# Tuning a nanobody against a SpoIIAA-like protein

The target is a SpoIIAA-like protein from Alphaproteobacteria, and the binder is a 118-residue nanobody. Every structure and binding outcome here comes from a computer model, and none has been measured.

Target sequence: MPITWGVDHDHRIVSATGSGVLTKTDFDGYLDELAAAATLSFGKIFHMDNCRLEMSKEDLVSIGARIRSHEVDQLMGRVAVVAASDELHEQAEKFNAKVLAARPLRVFRDVASAFAWLSDAPIDRAQFVNSRSMAR

Starting nanobody: EVQLVESGGGLVQPGGSLRLSCTASGMGFEILAMGWYRQAPGNQRELAATILSNGRTRYADSVKGRFTISRDKNTVYLQMNSLKPEDTAVYYCHLFVFLPSRLLKSYWGQGTQVTVSS

Predicted starting complex, target first:
């Protein structure tokens, strides 16, 4: 499985790692696993440093539609993407720009910054959604 | 393996002070946060104070202004001043880390009793 993940139930955070070439099928499988584990509402850290995305515009639209279908029934957790290289950082930003969803997504260069953002309880999901979605 | 060594609890009168300490030992992890949770009889475990690796601190409303969390390398300290009977609880050291496997993990201390006599 080119996406591996674990969960910390105490902080309600999923830590996921992509490896190699990631396709829409790989991402759909990852979402299926999170849904089965009832962790779609958890915060997520997604590590991209050992992978690249191979997804068409149609794939990204489809992924966005799937995420929005889950948002009808529950609040999807924030996603913090860790991408240290400029190339990976740019890929993550392009992904976010084309995947239209209400849940906040931000790109970070390191895990500590990602975790700090996910753990910022006083600025909860309503402020982040307005900040991320509107500041686009 | 990660080990947490706690110290500093005890019995004090209202208005007194205690200082808790907790040292994390082990290798192969990056500390994201250290802190203290507490559990009074009949209650659920709740956050008392935490300090993130970037130095940001967070406190429960009930202890703000009275408790101060600080960290020196792998040791976290909780200075507890102006103690009240409602602060009576078992205080658990909490360590939150990023592992080389890129998983996140929590470790918990065995707990130290703090009793504020009324």
């Amino acid at each position: 499985m080119p996406i591996t993940w674990g969960v910390d139930h105490d902080h309600r955070i999923v830590s996921a790692t992509g490896s190699g070439v990631l396709t829409k099928t790989d991402f759909d499988g990852y979402l299926d696993e999170l849904a089965a584990a009832a962790t779609l509402s958890f915060g997520k850290i997604f590590h991209m440093d050992n992978c690249r995305l191979e997804m068409s515009k149609e794939d990204l639209v489809s992924i966005g539609a799937r995420i929005r279908s889950h948002e009808v029934d529950q609040l999807m957790g924030r996603v913090a993407v860790v991408a240290a290289s400029d190339e990976l950082h740019e890929q993550a930003e392009k992904f976010n720009a084309k995947v239209l969803a209400a849940r906040p997504l931000r790109v970070f260069r390191d895990v500590a910054s990602a975790f700090a953002w996910l753990s910022d309880a006083p600025i909860d999901r309503a402020q982040f959604v307005n900040s991320r979605s509107m500041a686009r | 393996e990660v080990q947490l060594v706690e110290s500093g609890g005890g019995l004090v009168q209202p208005g007194g002070s205690l200082r808790l300490s907790c040292t994390a030992s082990g290798m192969g992890f990056e500390i994201l946060a250290m802190g203290w949770y507490r559990q009074a009889p009949g209650n659920q475990r709740e956050l008392a104070a935490t300090i993130l690796s970037n130095g940001r601190t967070r406190y429960a409303d009930s202890v703000k202004g009275r408790f101060t969390i600080s960290r020196d390398k792998n040791t976290v300290y909780l200075q507890m001043n102006s103690l009240k009977p409602e602060d009576t609880a078992v205080y658990y050291c909490h360590l939150f880390v990023f592992l080389p496997s890129r998983l996140l993990k929590s470790y918990w201390g065995q707990g130290t009793q703090v009793t504020v006599s009324s």

Numbering runs sequentially along each chain, without an antibody scheme. The nanobody's Leu32 and Ala33 (CDR1) and Leu52 (CDR2) gather around Phe115 on a target helix. CDR3 reaches across the target's strands: Phe96 meets target Asp8, His11 and Phe115, Phe98 meets His47 and the helix's Val111, and Leu104 covers Ile13 and Ser15. Binder residues Arg102, Ser106 and Trp108 hydrogen-bond to target Ser15, Asp8 and Asp10, respectively.

Each round makes two swaps in the incumbent, the best nanobody so far. Paired swaps share an outcome, so any explanation is an inference.

## Round 1

Is binding better or worse with Ala33→Pro + Leu52→Ile?

Prediction: Far worse. Both original residues rest on target Phe115, with Leu52 also reaching Ala116, and the variant has no reliable docking position. Proline constrains the backbone and isoleucine branches close to it, so either could spoil the fit against the helix.

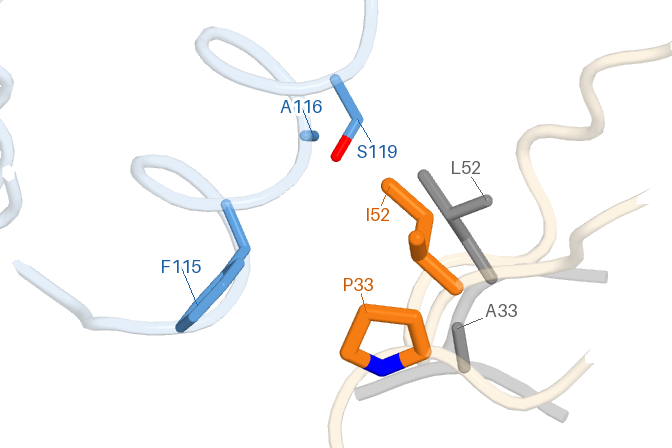
Ala33→Pro and Leu52→Ile beside target Phe115 and Ala116, with old side chains gray, new ones orange and target residues blue. Only one of the repeated predictions is pictured each time, with dashes for its possible hydrogen bonds; a bond that most other predictions lack is treated as absent in the text.

## Round 2

Is Glu30→Gln + Ser106→Leu likely to make the binder stickier?

Prediction: No, likely far less sticky. Glu30 in CDR1 only grazes target Val111 and Ala112, whereas Ser106 hydrogen-bonds to target Asp8. Leucine puts nonpolar bulk beside that acid, which may be why the model cannot place the variant confidently.

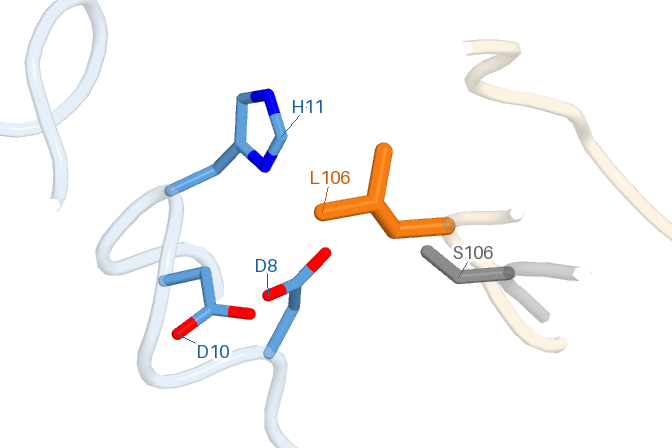
Ser106→Leu near target Asp8, Asp10 and His11.

## Round 3

Does Leu52→Asn + Arg102→Ile bring a gain in affinity?

Prediction: No, expected affinity drops sharply, and no convincing complex forms. Asparagine is a polar substitute for a leucine covering target Phe115 and Ala116. Isoleucine, meanwhile, lacks the reach of Arg102, which lies along target Thr17 and His47.

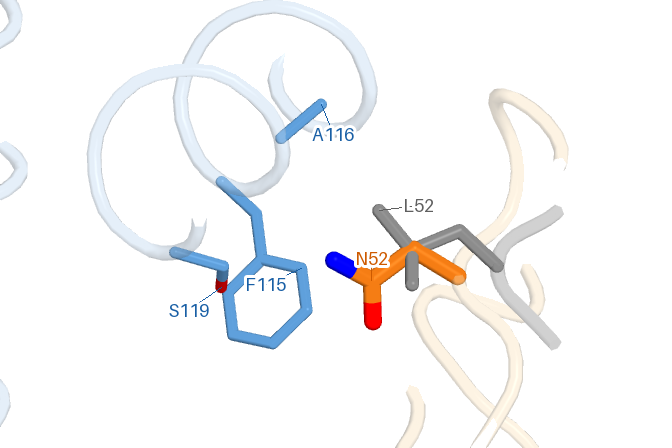
Leu52→Asn near target Phe115, Ala116 and Ser119.

## Round 4

Does Leu32→Ala + Phe98→Tyr damage the interface?

Prediction: Yes, binding likely suffers badly, leaving the docking uncertain. Alanine removes most of the side chain that covers target Ala112 and Phe115. Tyrosine adds a hydroxyl to the ring lying against target His47 and Val111, where space may be short.

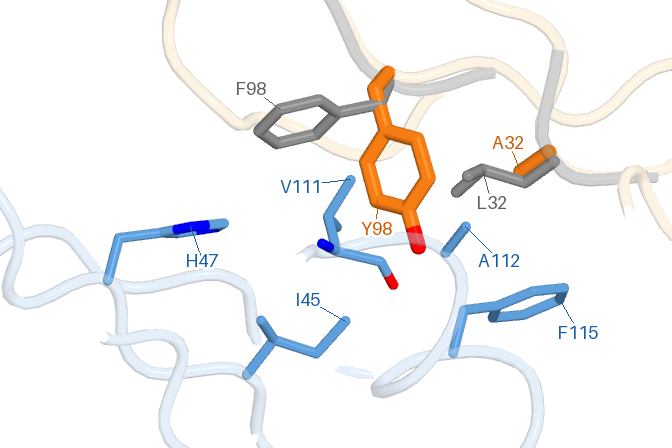
Leu32→Ala and Phe98→Tyr, overlaid on the incumbent's pose, with target His47, Val111, Ala112 and Phe115.

## Round 5

Would Phe98→Lys + Leu104→Gly make the binder better?

Prediction: Probably not; it looks far worse, with no trustworthy placement. Lysine brings a charge toward nonpolar target Val111, and glycine leaves no side chain to cover target Ile13 and Ser15. CDR3 plausibly loses two hydrophobic footholds at once.

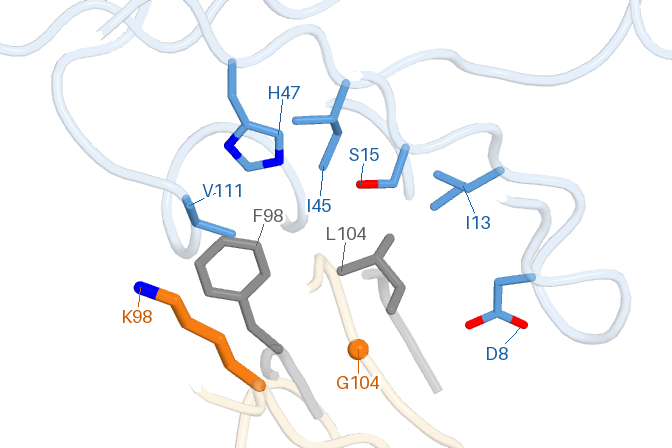
Phe98→Lys and Leu104→Gly with target Ile13, Ser15, His47 and Val111.

## Round 6

Is binding better or worse with Leu104→Met + Ser106→Arg?

Prediction: Much worse, and the model settles on no clear arrangement. Methionine is hydrophobic but may fit target Ile13 and Ser15 less snugly than leucine. Arginine could in principle pair with target Asp8, though it may be too long for serine's place.

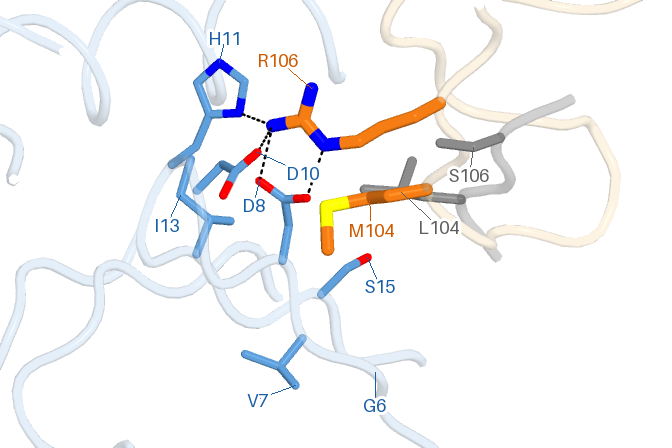
Leu104→Met and Ser106→Arg with target Asp8, Ile13 and Ser15.

## Round 7

Is Lys105→Tyr + Ser106→Asp likely to make the binder stickier?

Prediction: No, likely much less sticky, with no dependable docking. Lys105 brushes target Asp8, and Ser106 hydrogen-bonds to it. Removing a positive charge and adding a negative one beside that acid probably creates repulsion.

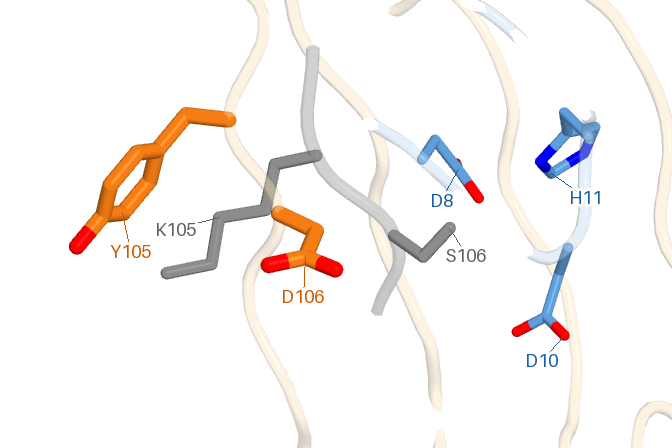
Lys105→Tyr and Ser106→Asp near target Asp8, Asp10 and His11.

## Round 8

Does Tyr59→Arg + Phe98→Ile bring a gain in affinity?

Prediction: Yes, modelled affinity improves, and this becomes the incumbent. Position 59 in CDR2 makes no lasting target contact with either residue. Ile98 keeps target Val111 but gives up His47, so a compact aliphatic side chain may suit this spot better than a ring.

Elsewhere, Leu104 gains contact with target Asp8, while Leu32 loses Ala112, Ala33 loses Phe115, and Ser106 loses a hydrogen bond to Asp8. Those changes alone do not explain the gain.

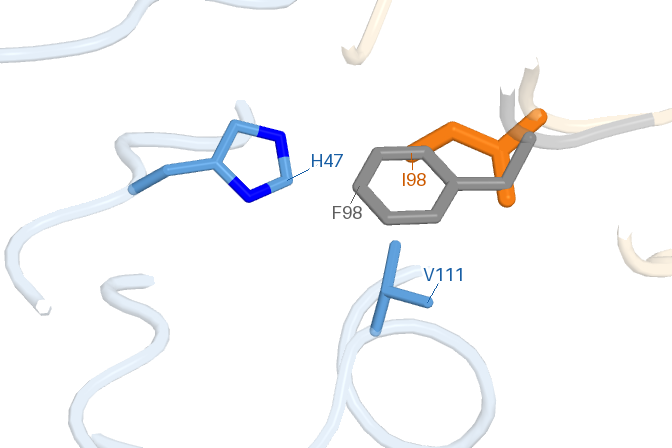
Phe98→Ile beside target His47 and Val111.

## Round 9

Does Ser53→Glu + Arg56→Pro damage the interface?

Prediction: No, binding likely holds about level, so the incumbent stays. In CDR2, Glu53 rests against target Ala112, which serine only skims, while Pro56 gives up arginine's salt bridge to target Asp120. The nanobody shifts, and the gain and loss may cancel.

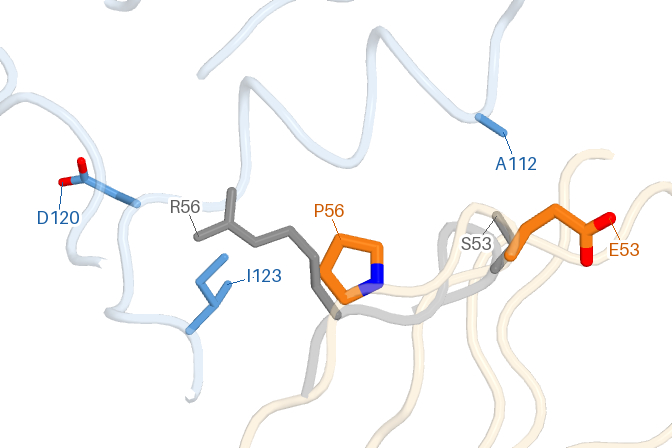
Ser53→Glu and Arg56→Pro with target Ala112 and Asp120.

## Round 10

Would Phe29→Tyr + Arg102→Lys make the binder better?

Prediction: Probably, yes, and both swaps are kept. Neither ring at CDR1 position 29 holds a steady target contact. Like arginine, Lys102 is long and positive, lies against target His47 and bonds through its backbone to target Ser15. These unchanged contacts leave the improvement unexplained.

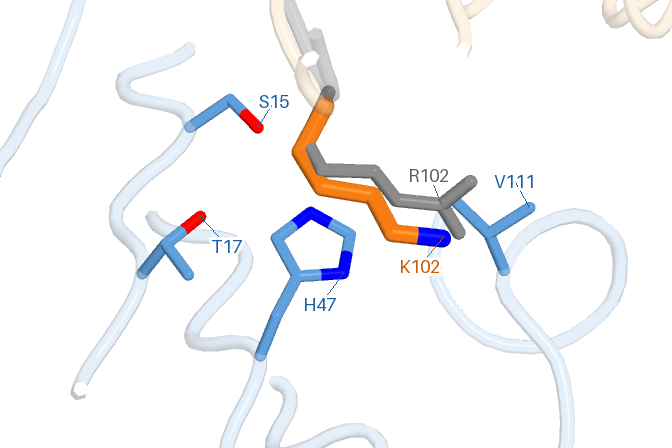
Arg102→Lys with target Ser15, Thr17 and His47.

## Round 11

Is binding better or worse with Arg56→Gly + Phe96→Asn?

Prediction: Worse. Gly56 drops the salt bridge to target Asp120, and the nanobody moves. Asn96 hydrogen-bonds to target His11 and still touches Phe115, but loses the ring's packing against Asp8 and His11. Since round 9 tolerates losing the bridge, the missing ring is the likelier cause.

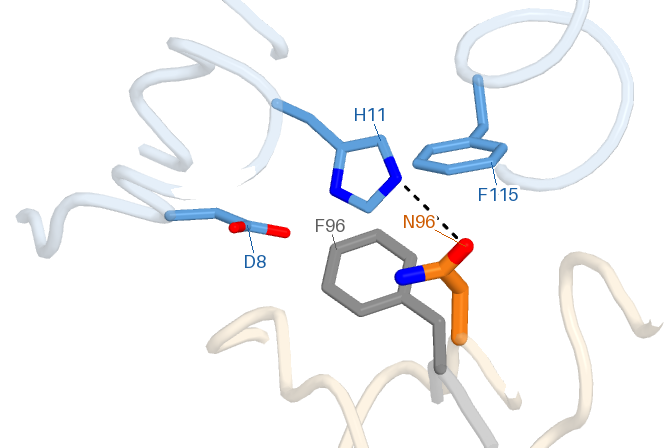
Phe96→Asn among target Asp8, His11 and Phe115.

## Round 12

Is Ser53→Asp + Arg56→Leu likely to make the binder stickier?

Prediction: No, likely far less sticky. Asp53, like serine, hardly reaches target Ala112, and Leu56 trades the bridge to target Asp120 for a glancing touch on Ala116. The nanobody shifts, perhaps suffering because the shorter acid offers none of the compensating packing that glutamate does in round 9.

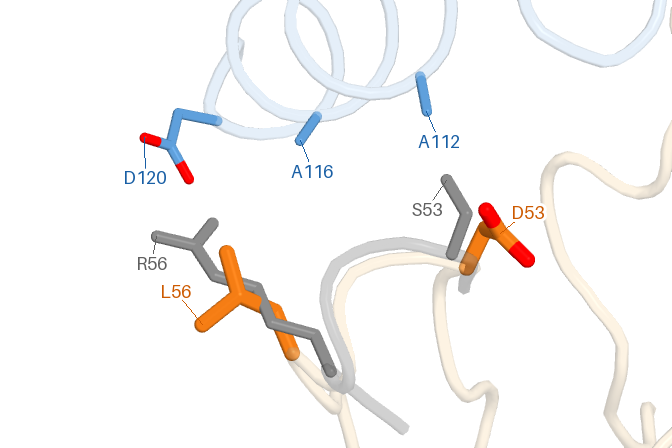
Ser53→Asp and Arg56→Leu with target Ala112, Ala116 and Asp120.

## Round 13

Does Ser53→Gly + Phe96→Tyr bring a gain in affinity?

Prediction: Yes, expected affinity rises, giving a new incumbent. Tyr96 keeps the ring's contacts with target Asp8, His11 and Phe115 and adds a hydrogen bond to Asp8, although Leu104 loses its own contact with that acid. Gly53 still just grazes target Ala112. The new hydroxyl is an appealing explanation, but glycine may contribute too.

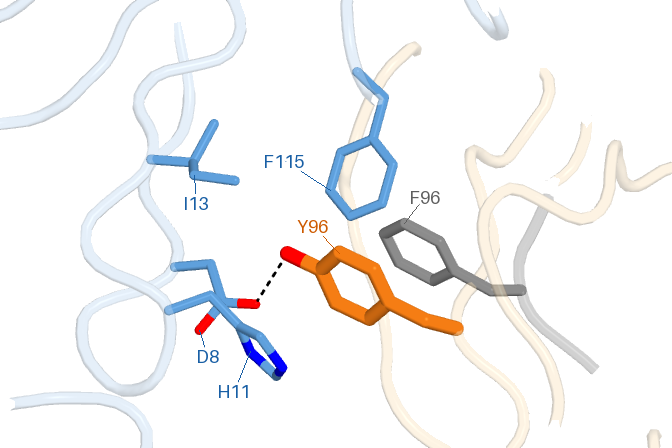
Phe96→Tyr among target Asp8, His11, Ile13 and Phe115.

## Round 14

Does Ile98→His + Leu103→Ser damage the interface?

Prediction: Yes, binding likely suffers heavily. His98 touches target His47 as well as Val111, while Ser103 loses leucine's faint contact with target Gly6. The nanobody repositions, bringing its Asn54 onto target Ala116 and its Glu30 close to target Asp110. That meeting of like charges, along with a polar ring against valine, may outweigh the added contacts.

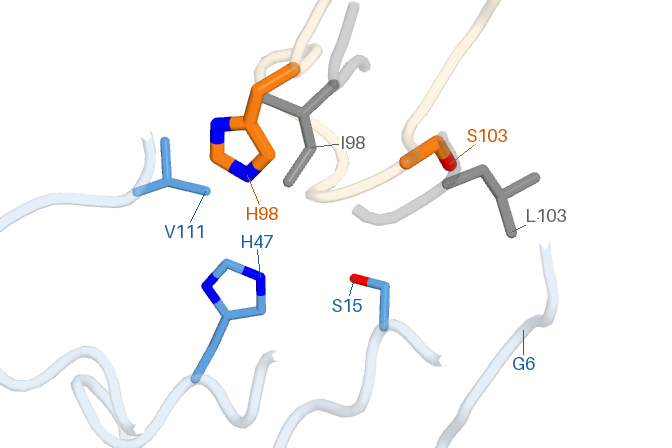
Ile98→His and Leu103→Ser with target Gly6, His47 and Val111.

## Round 15

Would Leu104→Ile + Ser106→Asn make the binder better?

Prediction: Probably not; it looks worse. Ile104 still covers target Ile13 and Ser15, and Asn106 hydrogen-bonds to target Asp8 and His11, where serine now only brushes His11. The contacts do not account for the decline, though the binder's shifted position hints at a poorer fit.

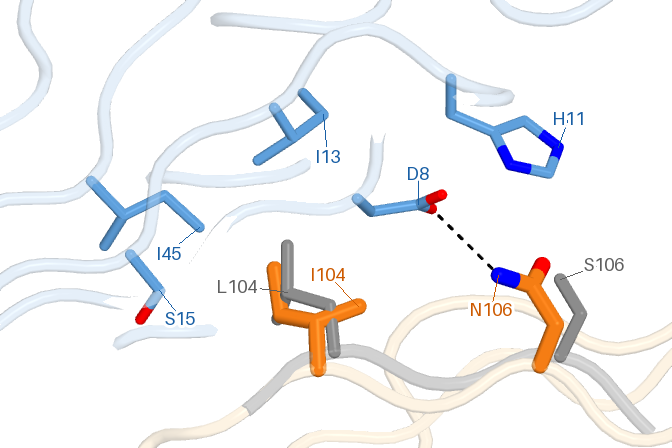
Leu104→Ile and Ser106→Asn with target Asp8, His11, Ile13 and Ser15.

## Round 16

Is binding better or worse with Tyr96→Asp + Leu104→Val?

Prediction: Far worse, with no credible docking. Aspartate replaces the ring nestled among target Asp8, His11 and Phe115 with a charge likely to repel Asp8. Valine also has less reach than leucine toward target Ile13 and Ser15.

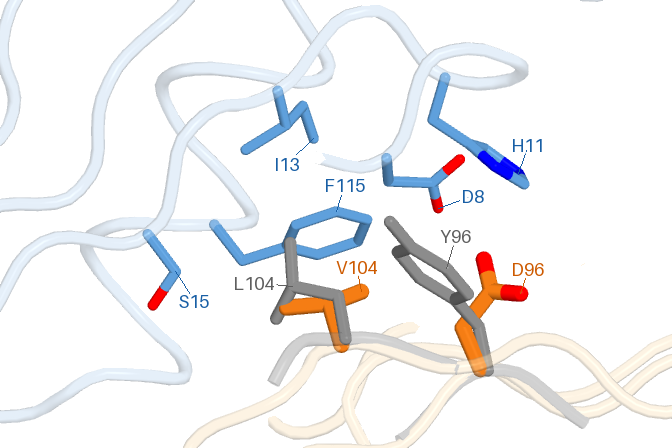
Tyr96→Asp and Leu104→Val, overlaid on the incumbent's pose, with target Asp8, His11, Ile13, Ser15 and Phe115.

## Round 17

Is Leu52→Ser + Ile98→Tyr likely to make the binder stickier?

Prediction: No, likely much less sticky. Ser52 loses leucine's contact with target Ala116, while Tyr98 keeps target Val111. As the nanobody shifts, its Ala33 regains target Phe115 but its Lys102 leaves target His47. Lost hydrophobic cover and a bulky polar ring could both be responsible.

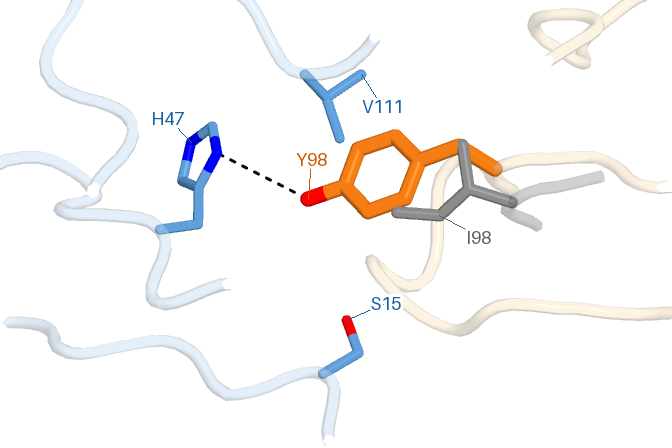
Ile98→Tyr with target Ser15, His47 and Val111.

## The resulting design

The round 13 design is the best overall, with a confidently modelled interface and predicted binding far better than at the start. It carries Phe29→Tyr + Ser53→Gly + Tyr59→Arg + Phe96→Tyr + Phe98→Ile + Arg102→Lys.

Final nanobody: EVQLVESGGGLVQPGGSLRLSCTASGMGYEILAMGWYRQAPGNQRELAATILGNGRTRRADSVKGRFTISRDKNTVYLQMNSLKPEDTAVYYCHLYVILPSKLLKSYWGQGTQVTVSS

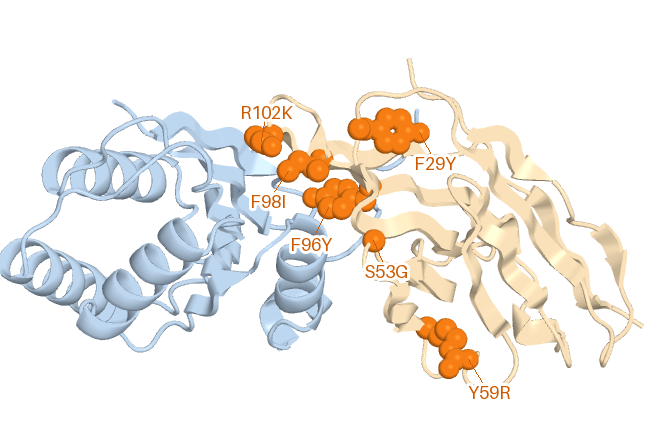
The whole final complex, with the target pale blue, the nanobody pale orange and side chains that differ from the start as orange spheres.

## What this target wants

Along the target's helix, the predictions favor aliphatic side chains: binder Leu32 against Val111 and Phe115, Leu52 against Ala116, and Ile98 against Val111. Between helix and strands, they favor an aromatic ring at binder position 96, with tyrosine also able to hydrogen-bond to target Asp8.

On the strands, they favor binder Leu104 over target Ile13 and Ser15, and a long side chain such as Lys102 along target His47, its backbone bonded to Ser15. At the edges, binder Arg58 bonds to the backbone of target Ser119 and Trp108 rests on target Met134, though no swap tests either.

The predictions argue against acids near target Asp8, polar or charged residues at binder positions 52 and 98, and anything larger than serine at 106. Even conservative replacements for Leu52 and Leu104 appear only in variants that fare worse. Because every swap has a partner, these are leanings, but they suggest keeping the hydrophobic fit intact before adding hydrogen bonds.